# Shaping a helical minibinder for a WXG100 protein

The target is a WXG100 family type VII secretion target from Actinomycetota, and the sequence used here may be just one domain of it. Its site runs along two helices and takes in nearby loops, mixing hydrophobic side chains with polar and charged ones. The binder has 86 residues and faces this site with two helices of its own.

Target sequence: MAQLGADVEQLDRMAAKFEQHAGQIEDTIRILGGEVESVWWEGSDAQRFKSDWNGTHRSNLQRLCQELRQTAGQVKKQAAQQRQTSQA

Starting binder: MSIFEEHLEDLMDMFEEIYETFVYILENPDEFSPEVVEEAKRTLKTLKIVMRVLIRILRRNGIRISRRLWRRMRRLLRRLRRARRF

The two are predicted to dock like this:
Amino acid sequence: MAQLGADVEQLDRMAAKFEQHAGQIEDTIRILGGEVESVWWEGSDAQRFKSDWNGTHRSNLQRLCQELRQTAGQVKKQAAQQRQTSQA
Amino acid sequence: MSIFEEHLEDLMDMFEEIYETFVYILENPDEFSPEVVEEAKRTLKTLKIVMRVLIRILRRNGIRISRRLWRRMRRLLRRLRRARRF
Repeated sequence: MAQLGADVEQLDRMAAKFEQHAGQIEDTIRILGGEVESVWWEGSDAQRFKSDWNGTHRSNLQRLCQELRQTAGQVKKQAAQQRQTSQA
Repeated sequence: MSIFEEHLEDLMDMFEEIYETFVYILENPDEFSPEVVEEAKRTLKTLKIVMRVLIRILRRNGIRISRRLWRRMRRLLRRLRRARRF
């Protein structure tokens, strides 16, 4: 019987890595946003950068993090299905 | 190198790993459920948008970063654009 995909331990590690990346990206976004707000402001260029960052870029990064977590969920589901099949 | 640039490099480390992992999924679709493959396609599309917008924001606002970091970011965007064939 053909095995579906990577082995279960590889799938679990992959899912954990996706969740780790989502959290790390969120932390880095917060840190970069704080640096923009506190250190980087110099006139109109700084205000435009803050506006671009907070308006468009932040929402795109949040979507990426959401999709990483959704992918982790699907990988965990596949791992659970493979565990159940191999135990049967 | 500035603290801002250091954190941007950390972000690039994560984006490159995400890219490599998800391209592996798309190059080996028989190893993954259809749901995982579809999420990988969606996620790479979002990463492409993230990279395109990030580069645009940095250029539009005259943000100075190293030439090495610029080349790294552009290389990833080119790879993401090529990946749309999946």

Every structure and every change in binding below is computed by a model, not measured. Each variant is built on the running best and compared with it, and substitutions always refer to the binder.

## 1. F4->M + E31->D

F4, early in the first helix, rests on target L32 and F49. E31, in the connecting loop, touches target G5 and makes a backbone hydrogen bond with Q78. This form of the binder is predicted to grip the target far less tightly.

Both replacements keep those partners, and D31 adds a backbone bond to target A6, so the contacts don't explain the drop. Methionine may fill the space less well than a ring.

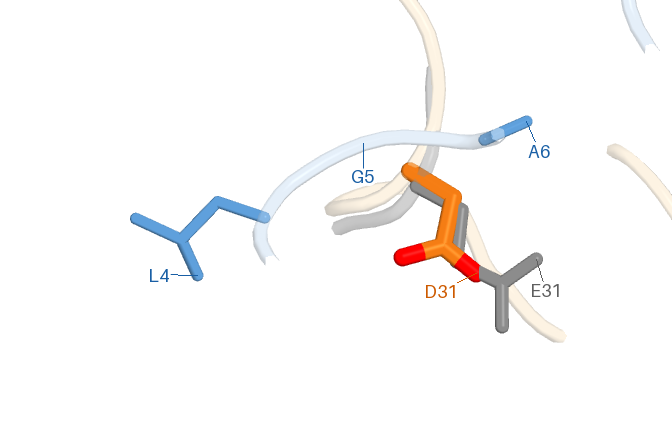
E31->D beside target L4, G5 and A6, with the old side chain gray, the new one orange and target residues blue. These views use one predicted model apiece and draw its polar contacts as dashes; only those that persist from model to model count as bonds in the text.

## 2. F4->L + I25->V

F4 lies against target L32 and F49, while I25, late in the first helix, meets target M14. Compared with the running best, this binder shows a predicted loss of affinity.

L4 only grazes target L32 and no longer reaches F49, and V25 hardly meets target M14. Both side chains are still hydrophobic, but probably too short.

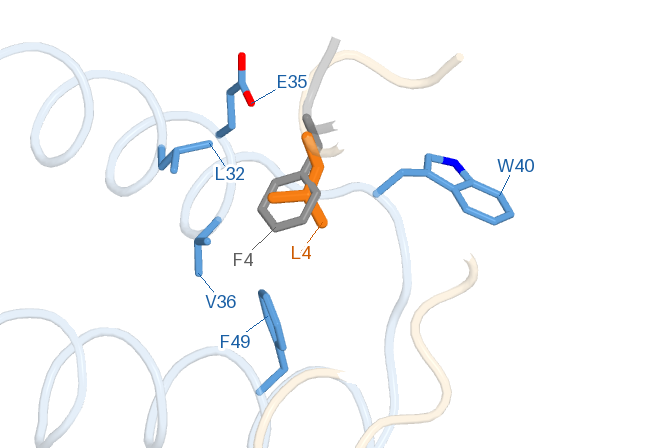
F4->L with target L32, E35, V36, W40 and F49.

## 3. T21->L + I25->W + I57->L + I63->F

T21 touches target M14 and F18, and I25 shares that methionine. I57, in the second helix, contacts target F49, D52 and H57, and loop residue I63 contacts target W40 and F49. The binder bearing these substitutions is predicted to underperform the running best by a wide margin.

L21 and W25 both leave target M14, with the tryptophan reaching F18, T71 and V75. L57 trades target H57 for W53, and both F63 and F4 lose target F49. The added bulk may disturb the fit at both ends.

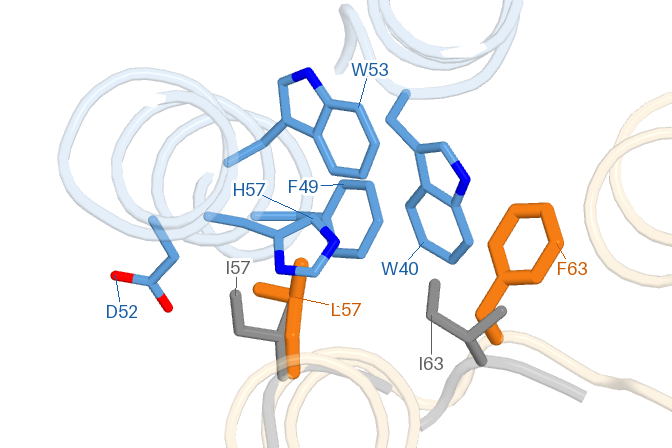
I57->L and I63->F with target W40, F49, D52, W53 and H57.

## 4. H7->L + T21->L + F22->Y + V36->I

H7 sits on target I31 and L32 and hydrogen-bonds to E35. T21 meets target M14 and F18, and F22 meets target F18, L68 and T71. V36, in the second helix, touches target Q74 and V75. Following these substitutions, the binder is expected to bind more tightly, and it becomes the running best.

L7 gives up the hydrogen bond but adds target T28. L21 extends to target K17, and I36 to target Q78. Y22 keeps the ring's packing and adds a hydrogen bond to target T71. Modest extensions that preserve existing packing plausibly help, though none is tested alone.

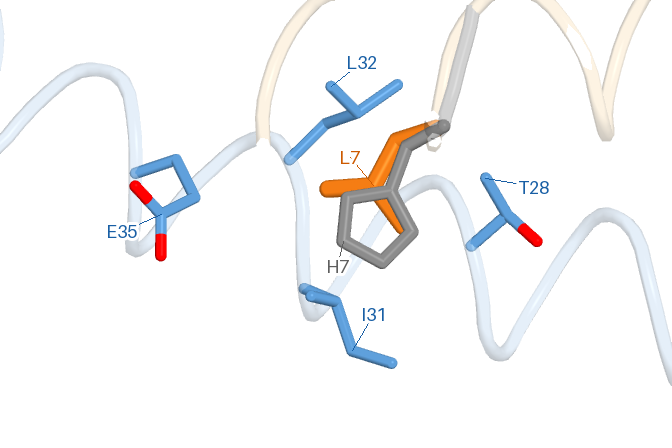
H7->L with target T28, I31, L32 and E35.

## 5. L7->I + L21->D + Y22->I + R60->W

L7 covers target T28, I31 and L32, and L21 covers target M14, K17 and F18. Y22 spans target F18, L68 and T71, and R60 forms a salt bridge with target D52. For this variant, the predicted strength of binding shrinks.

I7 retains only target L32 and picks up W40. I22 keeps only target F18, and W60 finds no lasting partner. D21 gains a salt bridge with target K17, apparently too little to offset the losses.

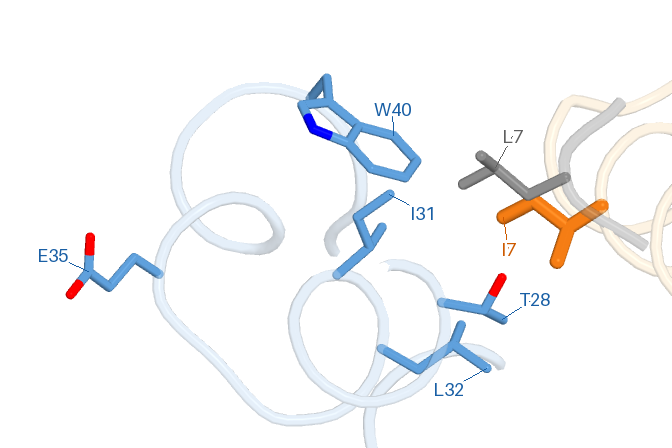
L7->I with target T28, I31, L32, E35 and W40.

## 6. F15->W + E17->N + Y22->F + I36->N

F15 nestles against target I25, L61 and L64, and E17 pairs with target K17 and H21. Y22 hydrogen-bonds to target T71, and I36 lies on target Q74, V75 and Q78. The predicted effect is strongly unfavorable for binding.

The model cannot place this binder reliably, so there are no new contacts to read. The starting design also has F22, which makes crowding by W15 or the asparagine substitutions likelier causes.

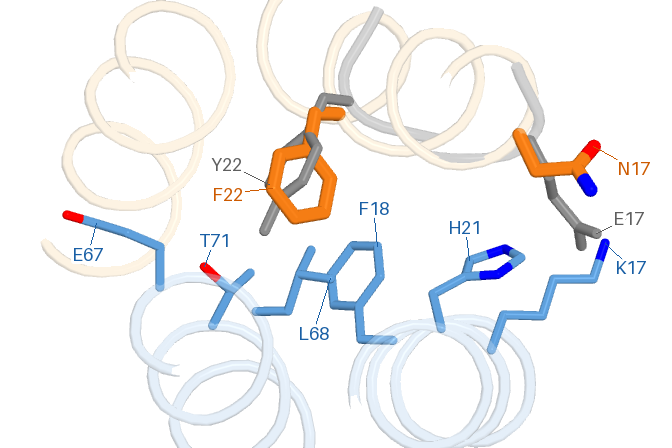
Y22->F and E17->N with target K17, F18, H21, E67, L68 and T71.

## 7. M1->E + I3->R + E31->Q + V53->N

M1 has no regular partner, and I3 touches target E35. E31 meets target G5, A6 and Q78, and V53, in the second helix, leans on target H57. This form is predicted to grip about as tightly as the running best, which stays in place.

E1 remains free, and R3 forms a salt bridge with target E35. Q31 keeps the backbone bond to target Q78, while N53 only brushes target T56, H57 and N60. Small gains and losses may cancel.

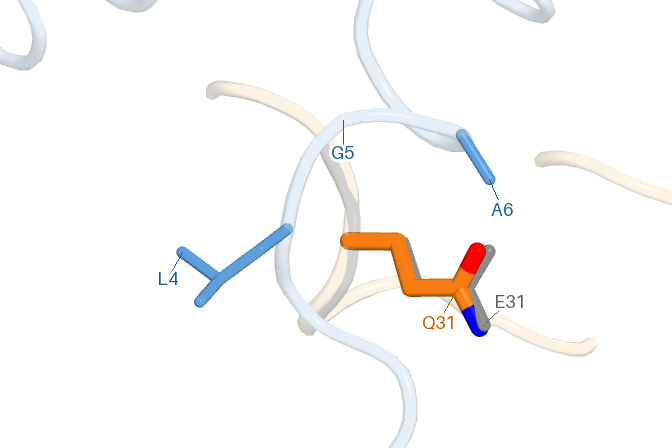
E31->Q with target L4, G5 and A6.

## 8. L7->I + I25->R + D30->P + T46->L

L7 contacts target T28, I31 and L32, and I25 contacts target M14 and F18. Loop residue D30 skims target L4 and G5. T46 lies on target R63 and L64 and hydrogen-bonds to E67. Relative to the running best, this binder shows a large loss of predicted affinity.

No trustworthy arrangement emerges. Arginine would bring charge to a hydrophobic patch, leucine cannot make threonine's hydrogen bond, and proline may strain the loop. Any of these could contribute.

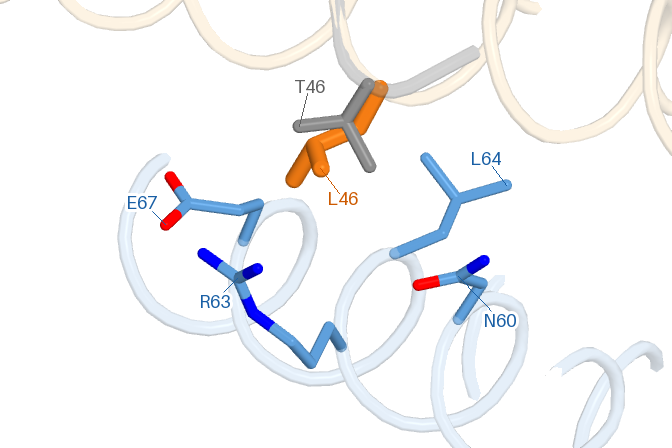
T46->L with target N60, R63, L64 and E67.

## 9. L11->M + Y22->R + L47->F + V53->L

L11 touches target I25, T28 and L32, and Y22 touches target F18, L68 and T71. In the second helix, L47 meets target L64 and V53 meets target H57. The binder carrying these substitutions is predicted to fall far behind the running best.

M11 keeps only target T28. R22 still hydrogen-bonds to target T71 but loses L68, and F47 and L53 make only glancing contact. F15 also slips off target I25 and L61, suggesting that the hydrophobic middle has loosened.

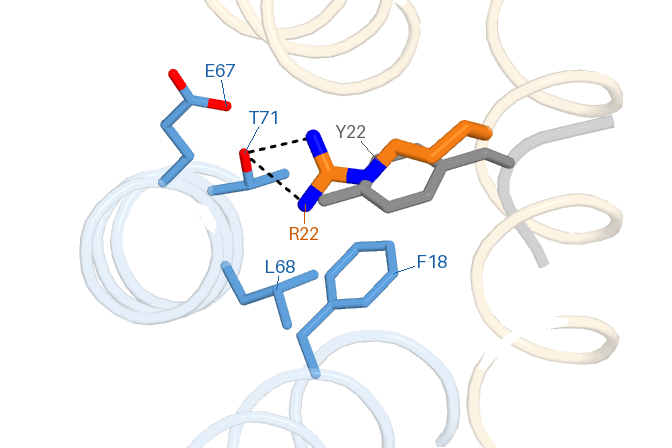
Y22->R with target F18, E67, L68 and T71.

## 10. E31->K + I36->L

E31 touches target G5 and A6 and bonds through the backbone to Q78. I36 rests on target Q74, V75 and Q78. After these substitutions, the binder should, by prediction, bind about as tightly as the running best, which is retained.

K31 keeps the backbone bond despite its reversed charge, and L36 still covers target Q74 and V75. Charge seems to matter little at 31, and leucine appears an adequate stand-in at 36.

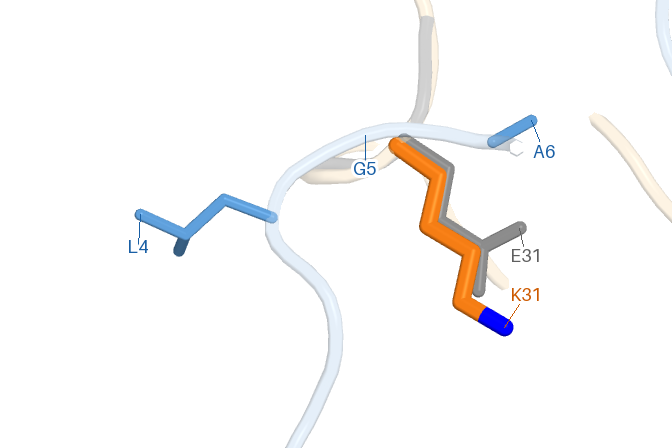
E31->K with target L4, G5 and A6.

## 11. E17->Q + I36->K

E17 makes a salt bridge with target K17 and a hydrogen bond with H21, while I36 covers target Q74, V75 and Q78. For this variant, computed binding strength falls sharply.

The model finds no dependable placement. As in variant 6, position 17 loses its charge while 36 turns polar. Either could be responsible, and these variants cannot separate them.

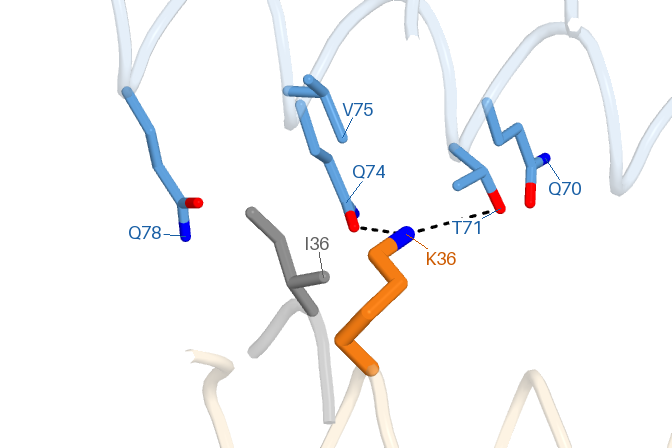
I36->K with target Q70, T71, Q74, V75 and Q78.

## 12. F15->N + Y24->K + E31->A + I57->P

F15 contacts target I25, L61 and L64, and Y24 hydrogen-bonds to target Q10. E31 meets target G5, A6 and Q78, and I57 meets target F49, D52 and H57. The modelled effect on binding is unfavorable.

N15 just grazes target L64, K24 has no stable partner, and P57 hardly reaches target D52. A31 preserves the backbone bond. Lost hydrophobic packing is a likely cause, and proline may also distort the second helix.

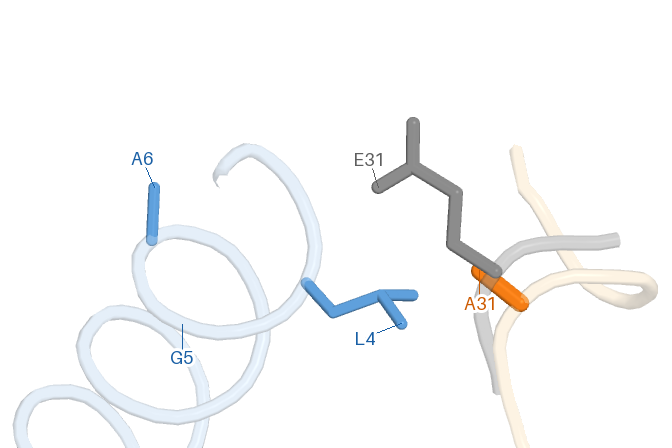
E31->A with target L4, G5 and A6.

## 13. F15->E + F32->I + I36->M + I63->S

F15 sits on target I25, L61 and L64, and loop residue F32 on target L11 and M14. I36 touches target Q74, V75 and Q78, and I63 touches target F49. This form is predicted to hold the target much less tightly.

E15 and S63 lose steady contact, and I32 only skims target L11 and Q78. M36 keeps target Q74 and V75, as leucine does. The damage more probably comes from uncovering hydrophobic patches at the other positions.

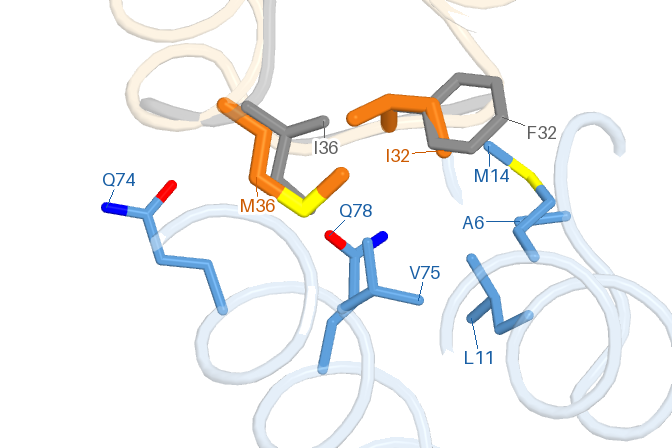
I36->M and F32->I with target A6, L11, M14, Q74, V75 and Q78.

## 14. V53->N + L54->Q

These neighbors in the second helix both lean on target H57. In comparison to the running best, the binder carrying these substitutions shows a gain in predicted affinity, and it takes over as the running best.

N53 and Q54 both hydrogen-bond to target H57, so amides seem to suit this polar ring. Target W53 now meets binder Q54, F4 and L8, and F4 also reaches target V36. N53 brings no evident gain in variant 7, which hints that Q54 or the pairing matters, though Q54 is never tested alone.

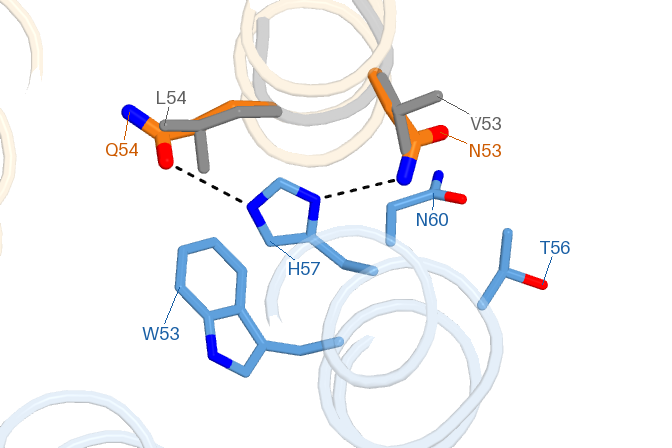
V53->N and L54->Q with target W53, T56, H57 and N60.

## 15. M14->D + E31->Q

Binder M14 lies on target Q24, I25 and T28, and E31 makes backbone bonds with target A6 and Q78. This binder is predicted to perform like the running best and does not replace it.

D14 hydrogen-bonds to target H21 and Q24 while still touching I25, so polar bonds may compensate for lost packing. Q31 again keeps the bond to target Q78.

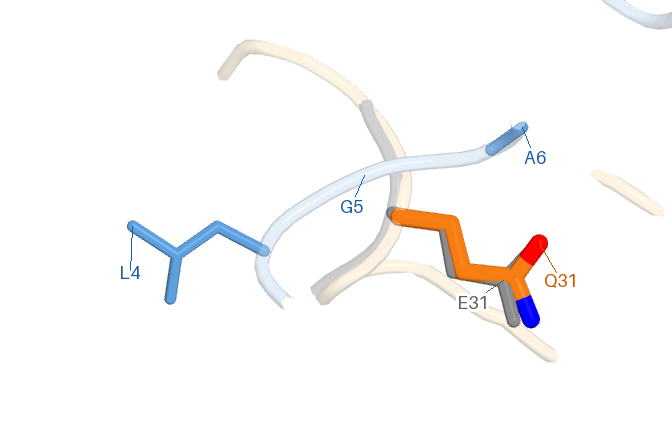
E31->Q with target L4, G5 and A6.

## 16. F15->L + R42->H

F15 contacts target I25, L61 and L64, while R42, in the second helix, brushes target E67 and Q70. Following these substitutions, the binder is expected to bind about as tightly as before, and the running best stands.

L15 touches the same residues only lightly, but binder L11 now reaches target L61, and H42 hydrogen-bonds to target E67. A smaller hydrophobic residue seems tolerable at 15, perhaps because these additions compensate.

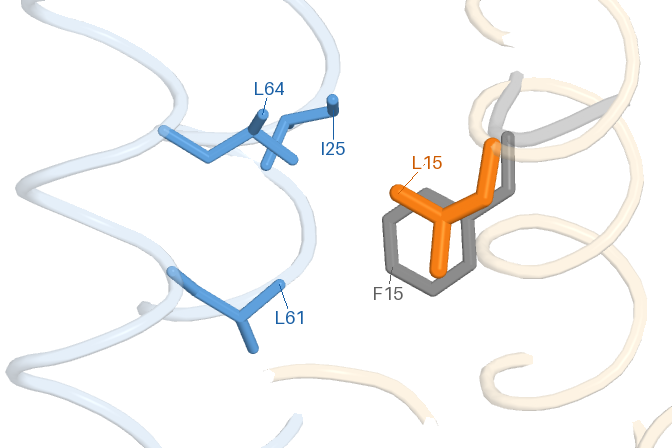
F15->L with target I25, L61 and L64.

## 17. L11->M + I25->S + R60->K + N61->H

Binder L11 meets target I25 and T28, and binder I25 meets target M14 and F18. R60 and N61 both engage target R48 and D52, with N61 also touching F49. For this variant, the predicted strength of binding drops steeply.

The binder shifts on the target. M11 moves to target L64, and S25 loses its partners. K60 and H61 still bond to target D52, but their hydrogen bonds to R48 are gone. Weakening several separated anchors may explain the movement.

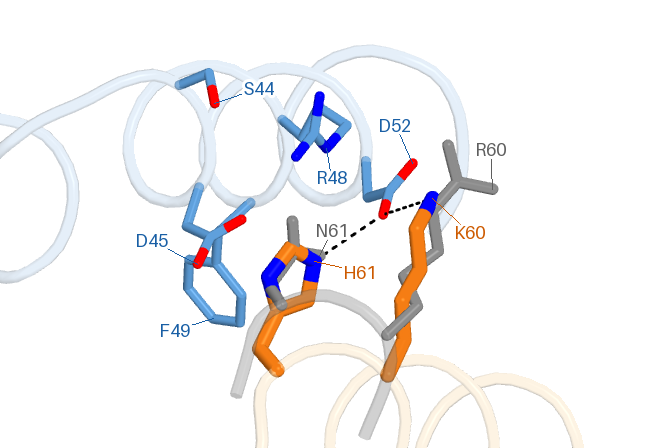
N61->H and R60->K with target S44, D45, R48, F49 and D52.

## 18. I25->Y + I63->E

I25 rests on target M14 and F18, and I63 on target W41 and F49. The computed effect is strongly unfavorable for binding.

The binder again changes position. Y25 only grazes target L11, E63 holds no steady contact, and F4 loses target V36 and W53. Tyrosine may be too bulky for its spot, and glutamate is probably a poor partner for aromatic rings.

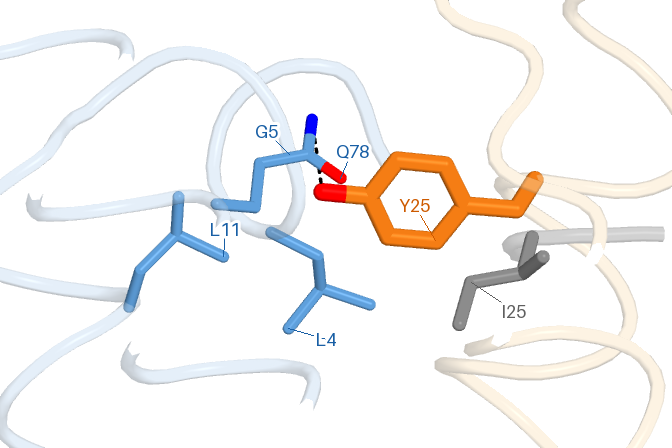
I25->Y with target L4, G5, L11 and Q78, with the old binder laid onto the new pose.

## The resulting design

The best design overall is variant 14, carrying H7->L + T21->L + F22->Y + V36->I + V53->N + L54->Q. It is predicted to bind better than the starting design, and its interface is modelled with confidence.

Final binder: MSIFEELLEDLMDMFEEIYELYVYILENPDEFSPEIVEEAKRTLKTLKIVMRNQIRILRRNGIRISRRLWRRMRRLLRRLRRARRF

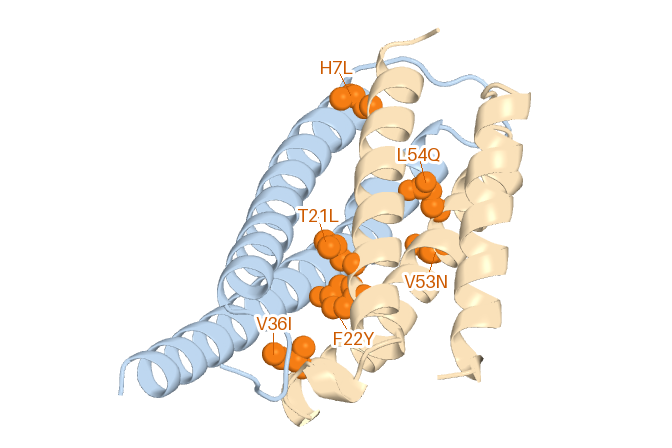
The whole final complex, with the target pale blue, the binder pale orange and side chains that differ from the start as orange spheres.

## What this target wants

The predictions favor well-fitted hydrophobic side chains along the binder's first helix: phenylalanine at 4 against target L32, F49 and W53, leucine at 7, 11 and 21, and phenylalanine or leucine at 15 against target I25, L61 and L64. Tyrosine at 22 combines packing with a hydrogen bond to target T71, and isoleucine at 25 fits target M14 and F18. Beyond that helix, they favor F32, isoleucine or leucine at 36, and isoleucines at 57 and 63 near target F49.

Polar residues are favored where they have partners: N53 and Q54 at target H57, E17 at target H21, T46 at target E67, and R60 and N61 around target R48 and D52. Position 31 works largely through its backbone and tolerates glutamine or lysine, while 14 accepts aspartate.

The predictions argue against replacing F4, resizing I25, or putting polar or charged side chains at 15, 25, 36 and 63. Since every variant combines substitutions, these position-by-position preferences remain inferences.